# Reading a Minibinder Against AvrRpt2, Change by Change

The target is the papain-like cysteine protease AvrRpt2, from Streptomycetaceae.

Target sequence: MSSGGFPFVMELQQKPNWCWAATAVSIKKYYEPNSGWLQCLLVDDQLQRGCCENPSVCDEDAFLGTALDAVECLERIVDAPVALQPTVATEINALRPVVAAVIWEGGGGHAVVISAYTDEIISGFPGIVFHEQWVQVQDSEYGPSFIEYDTLRTSYHGSGTWASTFFTKR

Starting binder, the first reference: NREREQRVNYEEFLKLKELFLELAKKNGLDNEDIARRIFFYMLRKYRKADFDEMVELIEEFFQ

Structure prediction before any mutation:
Amino acid sequence: MSSGGFPFVMELQQKPNWCWAATAVSIKKYYEPNSGWLQCLLVDDQLQRGCCENPSVCDEDAFLGTALDAVECLERIVDAPVALQPTVATEINALRPVVAAVIWEGGGGHAVVISAYTDEIISGFPGIVFHEQWVQVQDSEYGPSFIEYDTLRTSYHGSGTWASTFFTKR
Amino acid sequence: NREREQRVNYEEFLKLKELFLELAKKNGLDNEDIARRIFFYMLRKYRKADFDEMVELIEEFFQ
């Protein structure tokens, strides 16, 4: 059926609550490899507490949307997961990272980037079709993983549910 | 639960799939749809295997 992907480097988050900053900076550097953005600079832009000099006072969650907008890479936000076909596939084939924002069962959220997909339709016995839908996930905390779309959708790391989607631009 | 996370990445997946399908043809498994189903079964069964381990498992399957 189809597949697509591109090299993407997700920075390791430098503080426990900086997945949003690591994600936004990594997307910016994907689009502009010579970007001077750093996680602490973006966190400082949002919190204004001297976050490069004293990162510990800035170790907080913030809204990924305003962070992506600050680095000029936010296209739009959808308050839902999106289908692998056609939506994720369209973005990845156009070389645009898609952000999946996941909420944990115990509370809190996390953001990951989809950088590749495969969607294979395999014919079984007459009238039976098997779908193999897999995605490459880039994660600033847990590192990259290649997992089934349904796992990202409903049980990322066991409890994570895909709750919203951030589309990106150059 | 990390049991659902695949140790191999997308690029390694593409190489492993190519290897599996080549060996399937060489060993008389001519139905590509059946070969693809077996490959994805192995991919899920051996989620903890790295690339080299998956190559070994695939080669052993066709022994």

All structures and binding outcomes below are computed predictions; none has been measured.

## Step 1: p.Phe13Ser + p.Arg37Leu

Q: Binder Phe13, on helix 1, packs against target Thr118 and Phe146. Binder Arg37, on helix 2, lies against target Ile122 and Phe130. I am working through a panel of designs and would really appreciate your view: does p.Phe13Ser + p.Arg37Leu make the binder stick better to the target?

A: No, it is predicted to make binding worse, so the reference stays. Ser13 keeps Phe146 but loses Thr118, while Leu37 keeps both its partners and adds target Phe125. A small, polar serine probably buries less greasy surface than phenylalanine, though the two changes cannot be separated here.

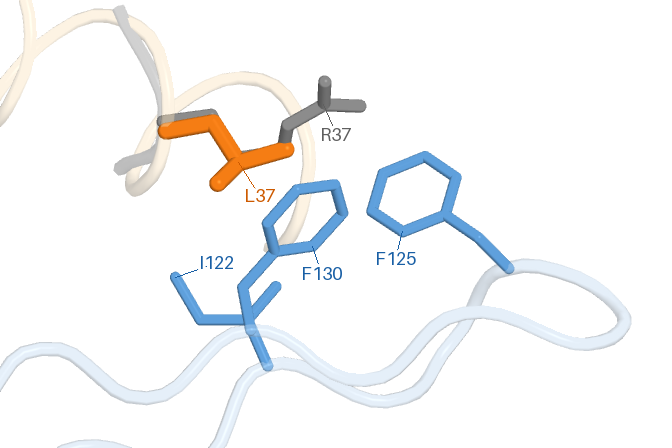
Close-up of p.Arg37Leu with target Ile122, Phe125 and Phe130; the old side chain is gray, the new one orange and the target's residues blue. Throughout, dashed lines are the polar contacts of just the one model drawn; the discussion ignores those that don't recur across predictions.

## Step 2: p.Arg2Ser + p.Lys17Ile + p.Arg37His

Q: Binder Arg2, in the leading loop, has no lasting contact with the target. Lys17, on helix 1, forms a salt bridge with target Glu120, and Arg37 packs on target Ile122 and Phe130. Categorise p.Arg2Ser + p.Lys17Ile + p.Arg37His: affinity-enhancing, affinity-reducing, or affinity-neutral.

A: Affinity-reducing, by a large predicted margin; the reference is unchanged. The model cannot place this variant reliably, so its new contacts are unknown. Losing the positive charge opposite Glu120 may contribute, but three changes came together and none can be blamed alone.

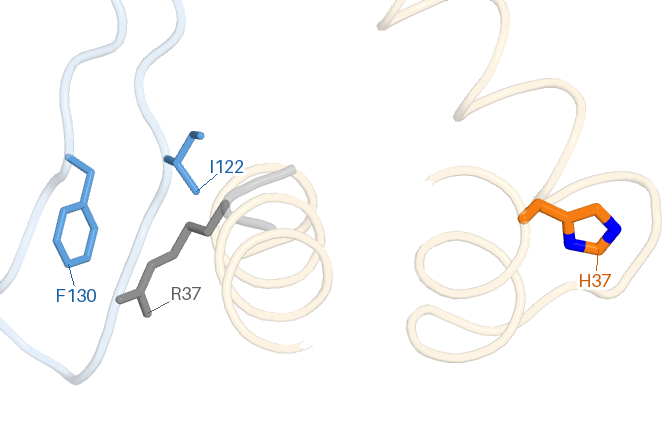
Close-up of p.Arg37His, laid onto the earlier design's pose, with target Ile122 and Phe130.

## Step 3: p.Phe13Ile

Q: Phe13 is again the binder residue in play, packed on target Thr118 and Phe146, and this time it changes alone. If p.Phe13Ile were made, would you call the result a stronger or weaker binder?

A: Weaker, and by a lot, according to the prediction. The reference holds. No trustworthy placement emerges, so Ile13's contacts cannot be read. Isoleucine is greasy too, but it has no aromatic ring, which suggests that the ring matters here.

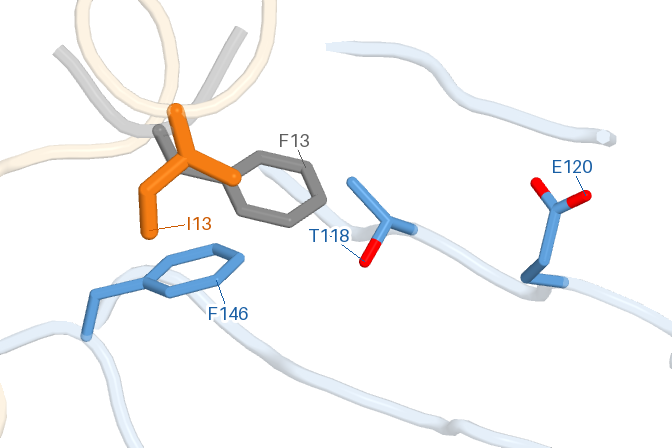
Close-up of p.Phe13Ile with target Thr118, Glu120 and Phe146.

## Step 4: p.Glu5Tyr + p.Phe13Ile

Q: Binder Glu5, in the loop before helix 1, packs on target Ser145 and Ile147 and hydrogen-bonds to target His157. Phe13 holds its place on Thr118 and Phe146. Up, down, or flat: binding after p.Glu5Tyr + p.Phe13Ile?

A: Down, with a large predicted drop, and the reference remains. The modelled complex is too uncertain to show what Tyr5 or Ile13 touches. Since p.Phe13Ile alone had a similarly large predicted cost, it may account for much of this one; Tyr5 cannot be judged.

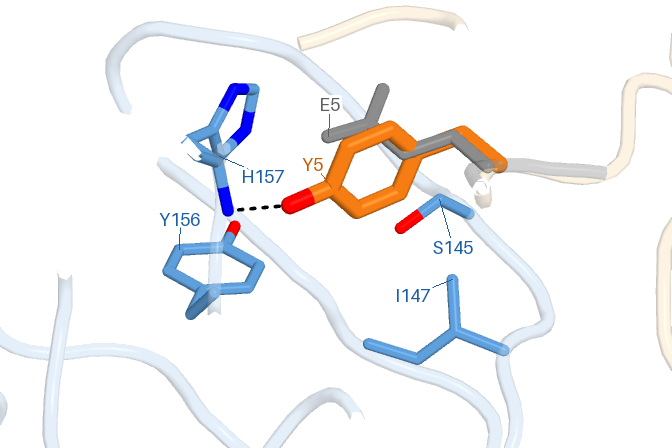
Close-up of p.Glu5Tyr with target Ser145, Ile147, Tyr156 and His157.

## Step 5: p.Asn9Thr

Q: Binder Asn9 sits in the loop just before helix 1, making only marginal contact with target Gln136 and Phe146. When comparing with the running best, could you kindly tell me if the p.Asn9Thr version has improved binding to the target?

A: Yes, binding is predicted to have improved, and this variant becomes the new reference. Thr9 packs on target Pro144. Nearby, binder Arg2 now reaches target Tyr142 and Glu5 reaches Tyr156, while Tyr10 gives up a hydrogen bond to the backbone of Gly4. Threonine's methyl group probably suits proline better than asparagine's fully polar end.

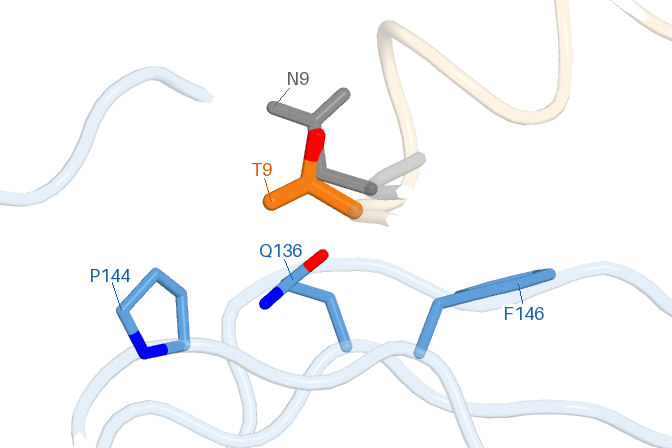
Close-up of p.Asn9Thr with target Gln136, Pro144 and Phe146.

## Step 6: p.Arg2Val + p.Arg36Gln + p.Phe40Trp

Q: In the new reference, binder Arg2 touches target Trp104, Tyr142 and His157. On helix 2, Arg36 forms a salt bridge with target Glu120 and hydrogen-bonds to the backbone of Ile121, while Phe40 packs on Glu120, Ile122, Glu132 and Trp134. Does the p.Arg2Val + p.Arg36Gln + p.Phe40Trp variant lose affinity for the target?

A: Yes, a large loss of affinity is predicted, and the reference stands. The variant has no dependable modelled position, leaving its contacts unknown. Neutral Gln36 cannot keep the salt bridge with Glu120, a plausible part of the cost, but the three changes are not separable.

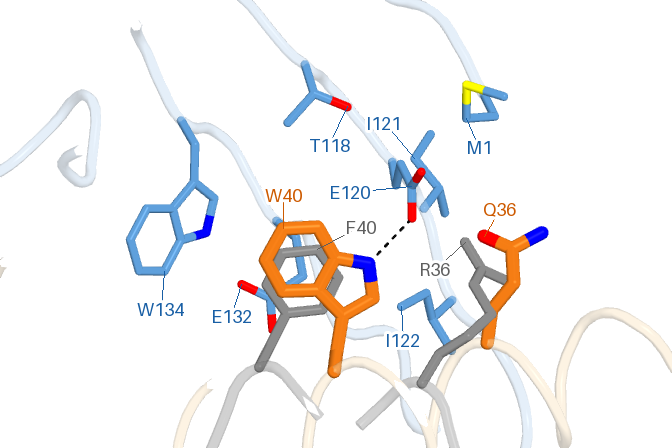
Close-up of p.Arg36Gln and p.Phe40Trp with target Met1, Thr118, Glu120, Ile121, Ile122, Glu132 and Trp134.

## Step 7: p.Phe13Ile

Q: This change returns on the background that carries Thr9. Binder Phe13 still packs on target Thr118 and Phe146. Does p.Phe13Ile make the binder stick better to the target now?

A: No, it is predicted to make binding much worse, and the reference is kept. As before, the computed complex does not settle, so the new contacts stay hidden. The result again fits a preference for an aromatic ring at this position, and Thr9 does not rescue its absence.

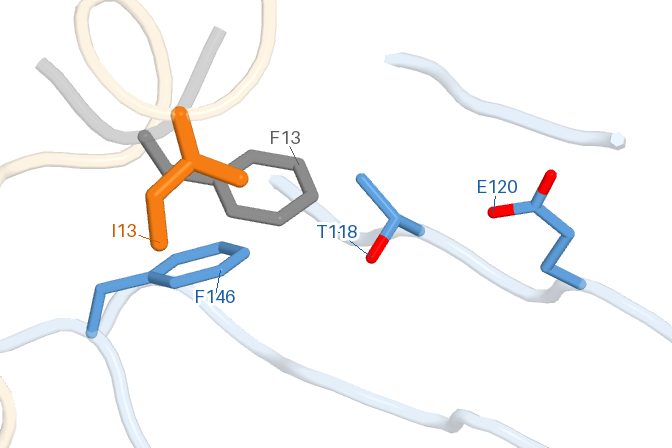
Close-up of p.Phe13Ile, on the Thr9 background, with target Thr118, Glu120 and Phe146.

## Step 8: p.Arg2Asn + p.Lys17Glu

Q: Binder Arg2 packs on target Trp104, Tyr142 and His157 and hydrogen-bonds to Tyr142. Binder Lys17 forms a salt bridge with target Glu120. Categorise p.Arg2Asn + p.Lys17Glu: affinity-enhancing, affinity-reducing, or affinity-neutral.

A: Affinity-reducing, with a large predicted effect; the reference does not move. The binder's placement is unreliable, so neither new residue's contacts can be described. Reversing the charge opposite Glu120 is a likely problem, but this pair does not show how much Asn2 adds.

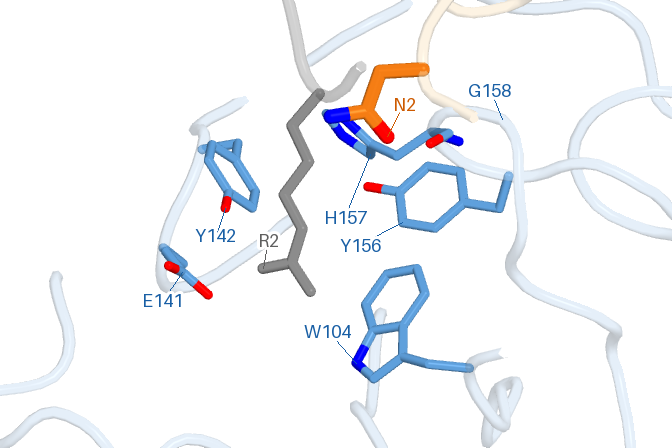
Close-up of p.Arg2Asn, laid onto the earlier design's pose, with target Trp104, Glu141, Tyr142, Tyr156, His157 and Gly158.

## Step 9: p.Glu5Pro + p.Tyr10Phe

Q: Binder Glu5 packs on target Ile147, Tyr156 and His157 and hydrogen-bonds to the backbone of His157. Tyr10, at the start of helix 1, packs on target Gly4, Ala116, Gln136 and Phe146, and its own backbone hydrogen-bonds to Gln136. If p.Glu5Pro + p.Tyr10Phe were made, would you call the result a stronger or weaker binder?

A: Stronger, by prediction, and it becomes the new reference. Pro5 keeps the packing but not the hydrogen bond, and Phe10 keeps every contact listed for Tyr10. Binder Arg4 now touches target Tyr142, and Arg47 gains a salt bridge with Glu148. Tyr10's hydroxyl had no contact of its own in the reference, so losing it probably costs little; which change helps is not resolved.

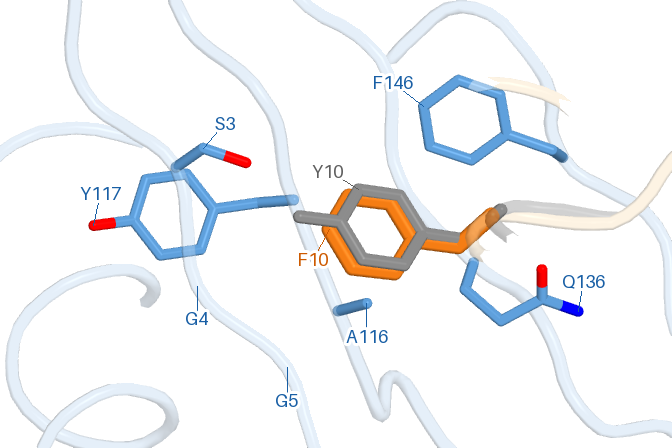
Close-up of p.Tyr10Phe with target Ser3, Gly4, Gly5, Ala116, Tyr117, Gln136 and Phe146.

## Step 10: p.Pro5His + p.Phe13Trp

Q: Binder Pro5 packs on target Ile147, Tyr156 and His157, and Phe13 on Thr118 and Phe146. Up, down, or flat: binding after p.Pro5His + p.Phe13Trp?

A: Down, and the predicted fall is large, so the reference stays in place. His5 makes only glancing contact with Ser145, Ile147 and His157. Trp13 keeps both of Phe13's partners and adds Glu120, while binder Arg4 loses its contacts with Tyr142, Gly143 and the backbone of Pro144. Weaker packing by polar His5 may contribute, but the pair leaves the cause open.

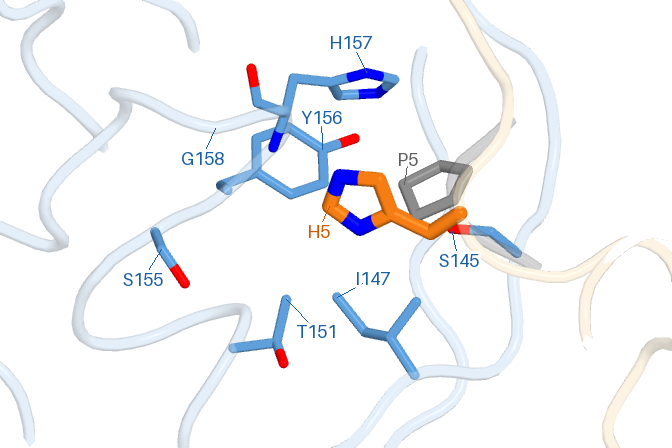
Close-up of p.Pro5His with target Ser145, Ile147, Thr151, Ser155, Tyr156, His157 and Gly158.

## Step 11: p.Gln6Ser + p.Phe40Arg + p.Arg44Asn

Q: Binder Gln6, in the loop, packs on target Phe146, and its backbone hydrogen-bonds to Ser145. On helix 2, Phe40 packs on Glu120, Ile122, Glu132 and Trp134, and Arg44 forms salt bridges with Glu132 and Glu148. When comparing with the running best, could you kindly tell me if the p.Gln6Ser + p.Phe40Arg + p.Arg44Asn version has improved binding to the target?

A: No, binding is predicted to have declined sharply, and the reference is retained. The model gives no position firm enough to read contacts from. Neutral Asn44 cannot form Arg44's salt bridges, which may be one cause among the three changes.

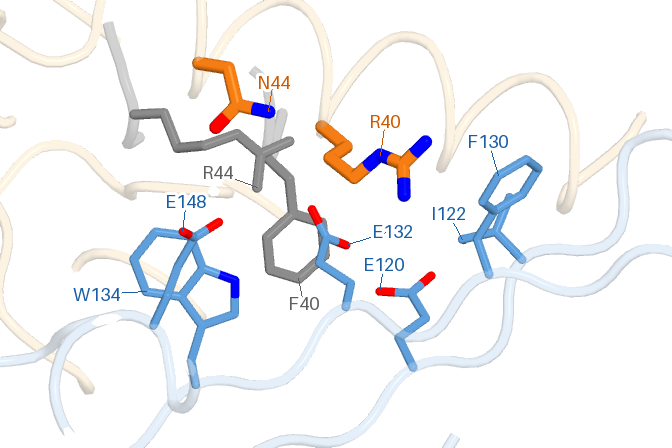
Close-up of p.Phe40Arg and p.Arg44Asn with target Glu120, Ile122, Phe130, Glu132, Trp134 and Glu148.

## Step 12: p.Lys17Glu

Q: Binder Lys17, on helix 1, forms a salt bridge with target Glu120, and it is the only residue to change. Does the p.Lys17Glu variant lose affinity for the target?

A: Yes, much affinity is lost in the prediction, and the reference carries on. Glu17 now sits near Glu120 with the same negative charge, and binder Arg4 loses its contacts with Tyr142, Gly143 and Pro144. Repulsion replacing attraction is the likely reason.

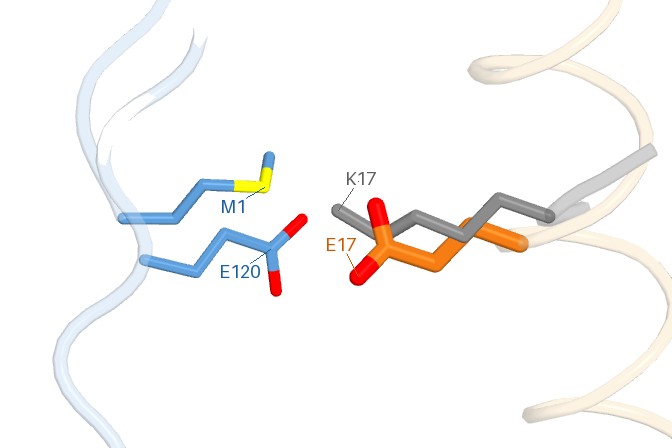
Close-up of p.Lys17Glu with target Met1 and Glu120.

## Step 13: p.Phe10Leu + p.Arg44Glu

Q: Binder Phe10 packs on target Gly4, Ala116, Gln136 and Phe146, with a backbone hydrogen bond to Gln136. Binder Arg44 forms salt bridges with Glu132 and Glu148 and packs on Trp134. Does p.Phe10Leu + p.Arg44Glu make the binder stick better to the target?

A: No, binding is predicted to become far worse, and the reference survives. Leu10 keeps the backbone hydrogen bond but packs only on Phe146. Glu44 lies close to Glu148, like charge near like, which probably hurts; the share due to Leu10 is unknown.

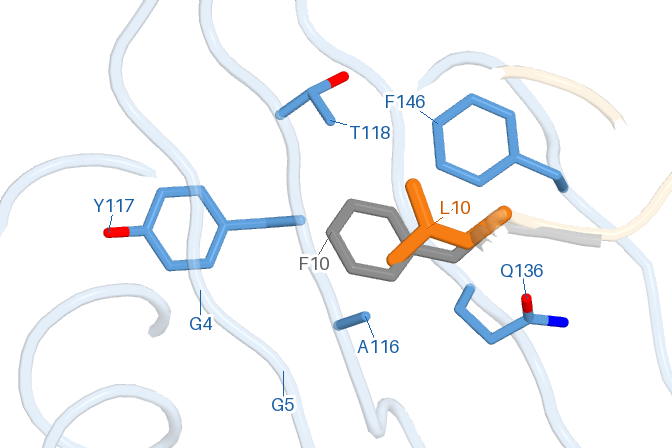
Close-up of p.Phe10Leu with target Gly4, Gly5, Ala116, Tyr117, Thr118, Gln136 and Phe146.

## Step 14: p.Arg4Tyr + p.Asp33Met

Q: Binder Arg4, in the loop, packs on target Tyr142 and Gly143 and hydrogen-bonds to the backbone of Pro144. Asp33, on helix 2, packs on target Ile122. Categorise p.Arg4Tyr + p.Asp33Met: affinity-enhancing, affinity-reducing, or affinity-neutral.

A: Affinity-reducing, with a large predicted loss; the reference is unaltered. Tyr4 turns to Ile147, and Met33 adds Ser123 to Ile122. Meanwhile, the backbone hydrogen bonds from binder Gln6 to Ser145 and from Val8 to Phe146 disappear. Their loss may explain much of the drop, though not which change caused it.

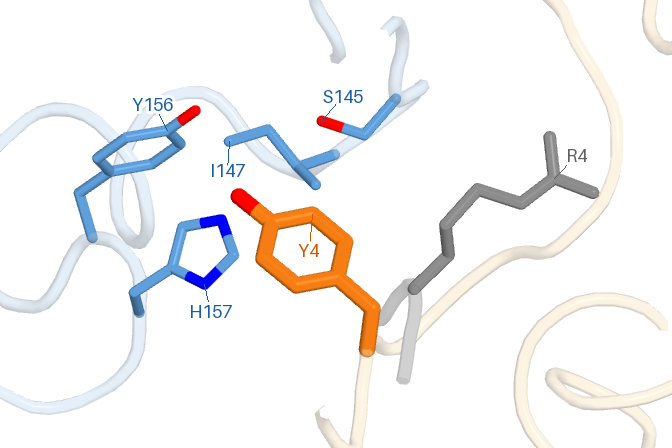
Close-up of p.Arg4Tyr, with the old binder laid onto the new pose, and target Ser145, Ile147, Tyr156 and His157.

## Step 15: p.Glu11Tyr

Q: Binder Glu11, on helix 1, has no stable contact with the target. If p.Glu11Tyr were made, would you call the result a stronger or weaker binder?

A: Weaker, by prediction, and the reference stays put. Tyr11 hydrogen-bonds to the backbone of target Gly5 and Phe6 and packs on Phe6, while binder Arg4 lets go of Tyr142 and Gly143. The contacts do not clearly explain the result: new ones do not guarantee a better predicted binder.

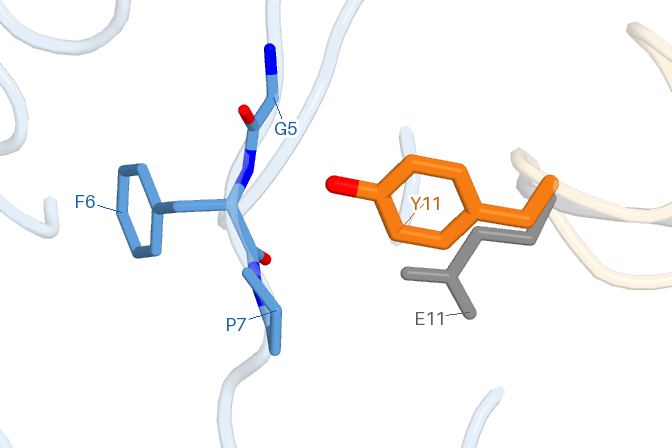
Close-up of p.Glu11Tyr with target Gly5, Phe6 and Pro7.

## Step 16: p.Arg4Pro + p.Phe40Tyr + p.Arg44Lys

Q: Binder Arg4 touches target Tyr142, Gly143 and the backbone of Pro144. Phe40 packs on Glu120, Ile122, Glu132 and Trp134, and Arg44 forms salt bridges with Glu132 and Glu148. Up, down, or flat: binding after p.Arg4Pro + p.Phe40Tyr + p.Arg44Lys?

A: Up, in the prediction, and this variant becomes the reference. Pro4 makes only slight contact. Tyr40 still packs on Ile122, Glu132 and Trp134 and gains a hydrogen bond to Glu120; Lys44 keeps the Glu132 salt bridge and the Trp134 packing but gives up Glu148. Tyrosine's mix of ring and hydroxyl plausibly suits this spot, though the three changes share the credit.

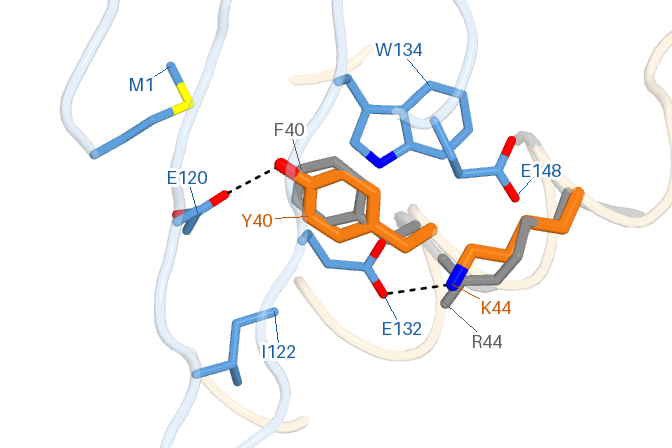
Close-up of p.Phe40Tyr and p.Arg44Lys with target Met1, Glu120, Ile122, Glu132, Trp134 and Glu148.

## The best design

The last reference is the best design overall, predicted to bind far better than the start. It carries Pro4, Pro5, Thr9, Phe10, Tyr40 and Lys44.

Final binder: NREPPQRVTFEEFLKLKELFLELAKKNGLDNEDIARRIFYYMLKKYRKADFDEMVELIEEFFQ

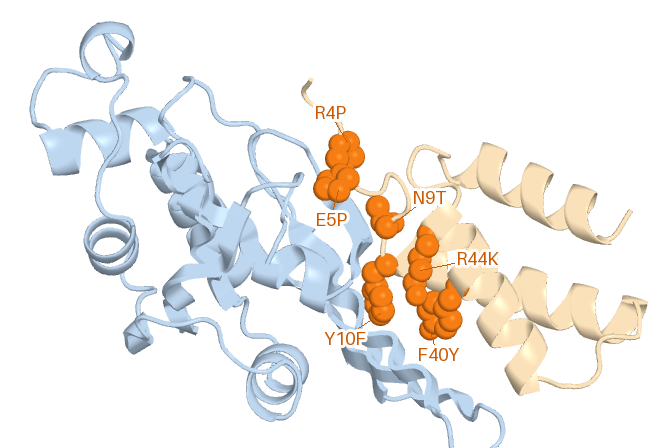
The whole final complex, with the target pale blue, the binder pale orange and the side chains that differ from the start shown as orange spheres.

## What this target wants from a binder

The predictions favor an aromatic anchor on helix 1. Binder Phe13 packs on target Thr118 and Phe146, and isoleucine there is costly on two backgrounds. Serine and tryptophan also appear in weaker variants, but only beside other changes. Phenylalanine suits position 10, against Ala116, Gln136 and Phe146; the case against leucine there is confounded.

They also favor positive charge facing the target's acidic strands. Lys17 pairs with Glu120, and p.Lys17Glu alone is enough for a large predicted loss. Arg36 also pairs with Glu120, Lys44 with Glu132, and Arg47 with Glu148. At position 44, lysine appears in an improved design, while asparagine and glutamate appear in much weaker ones, always in company.

Between these charges, position 40 wants a ring that can pack on Ile122 and Trp134. Tyrosine is the favored choice so far, while tryptophan and arginine arrive only in poor combinations. Leu43 adds greasy contact with Trp134 but is never varied.

In the loop, threonine at position 9 is the clearest single gain, resting on Pro144. Proline at positions 4 and 5 is compatible with improvement, though its own share is unproven. The backbone hydrogen bonds of Gln6 and Val8 to Ser145 and Phe146 look worth preserving.

What to avoid, on these predictions, is negative charge near Glu120, Glu132 or Glu148, loss of the ring at position 13, and adding contacts for their own sake, as p.Glu11Tyr shows. Positions 2, 33 and 37 remain open, because they change only alongside others.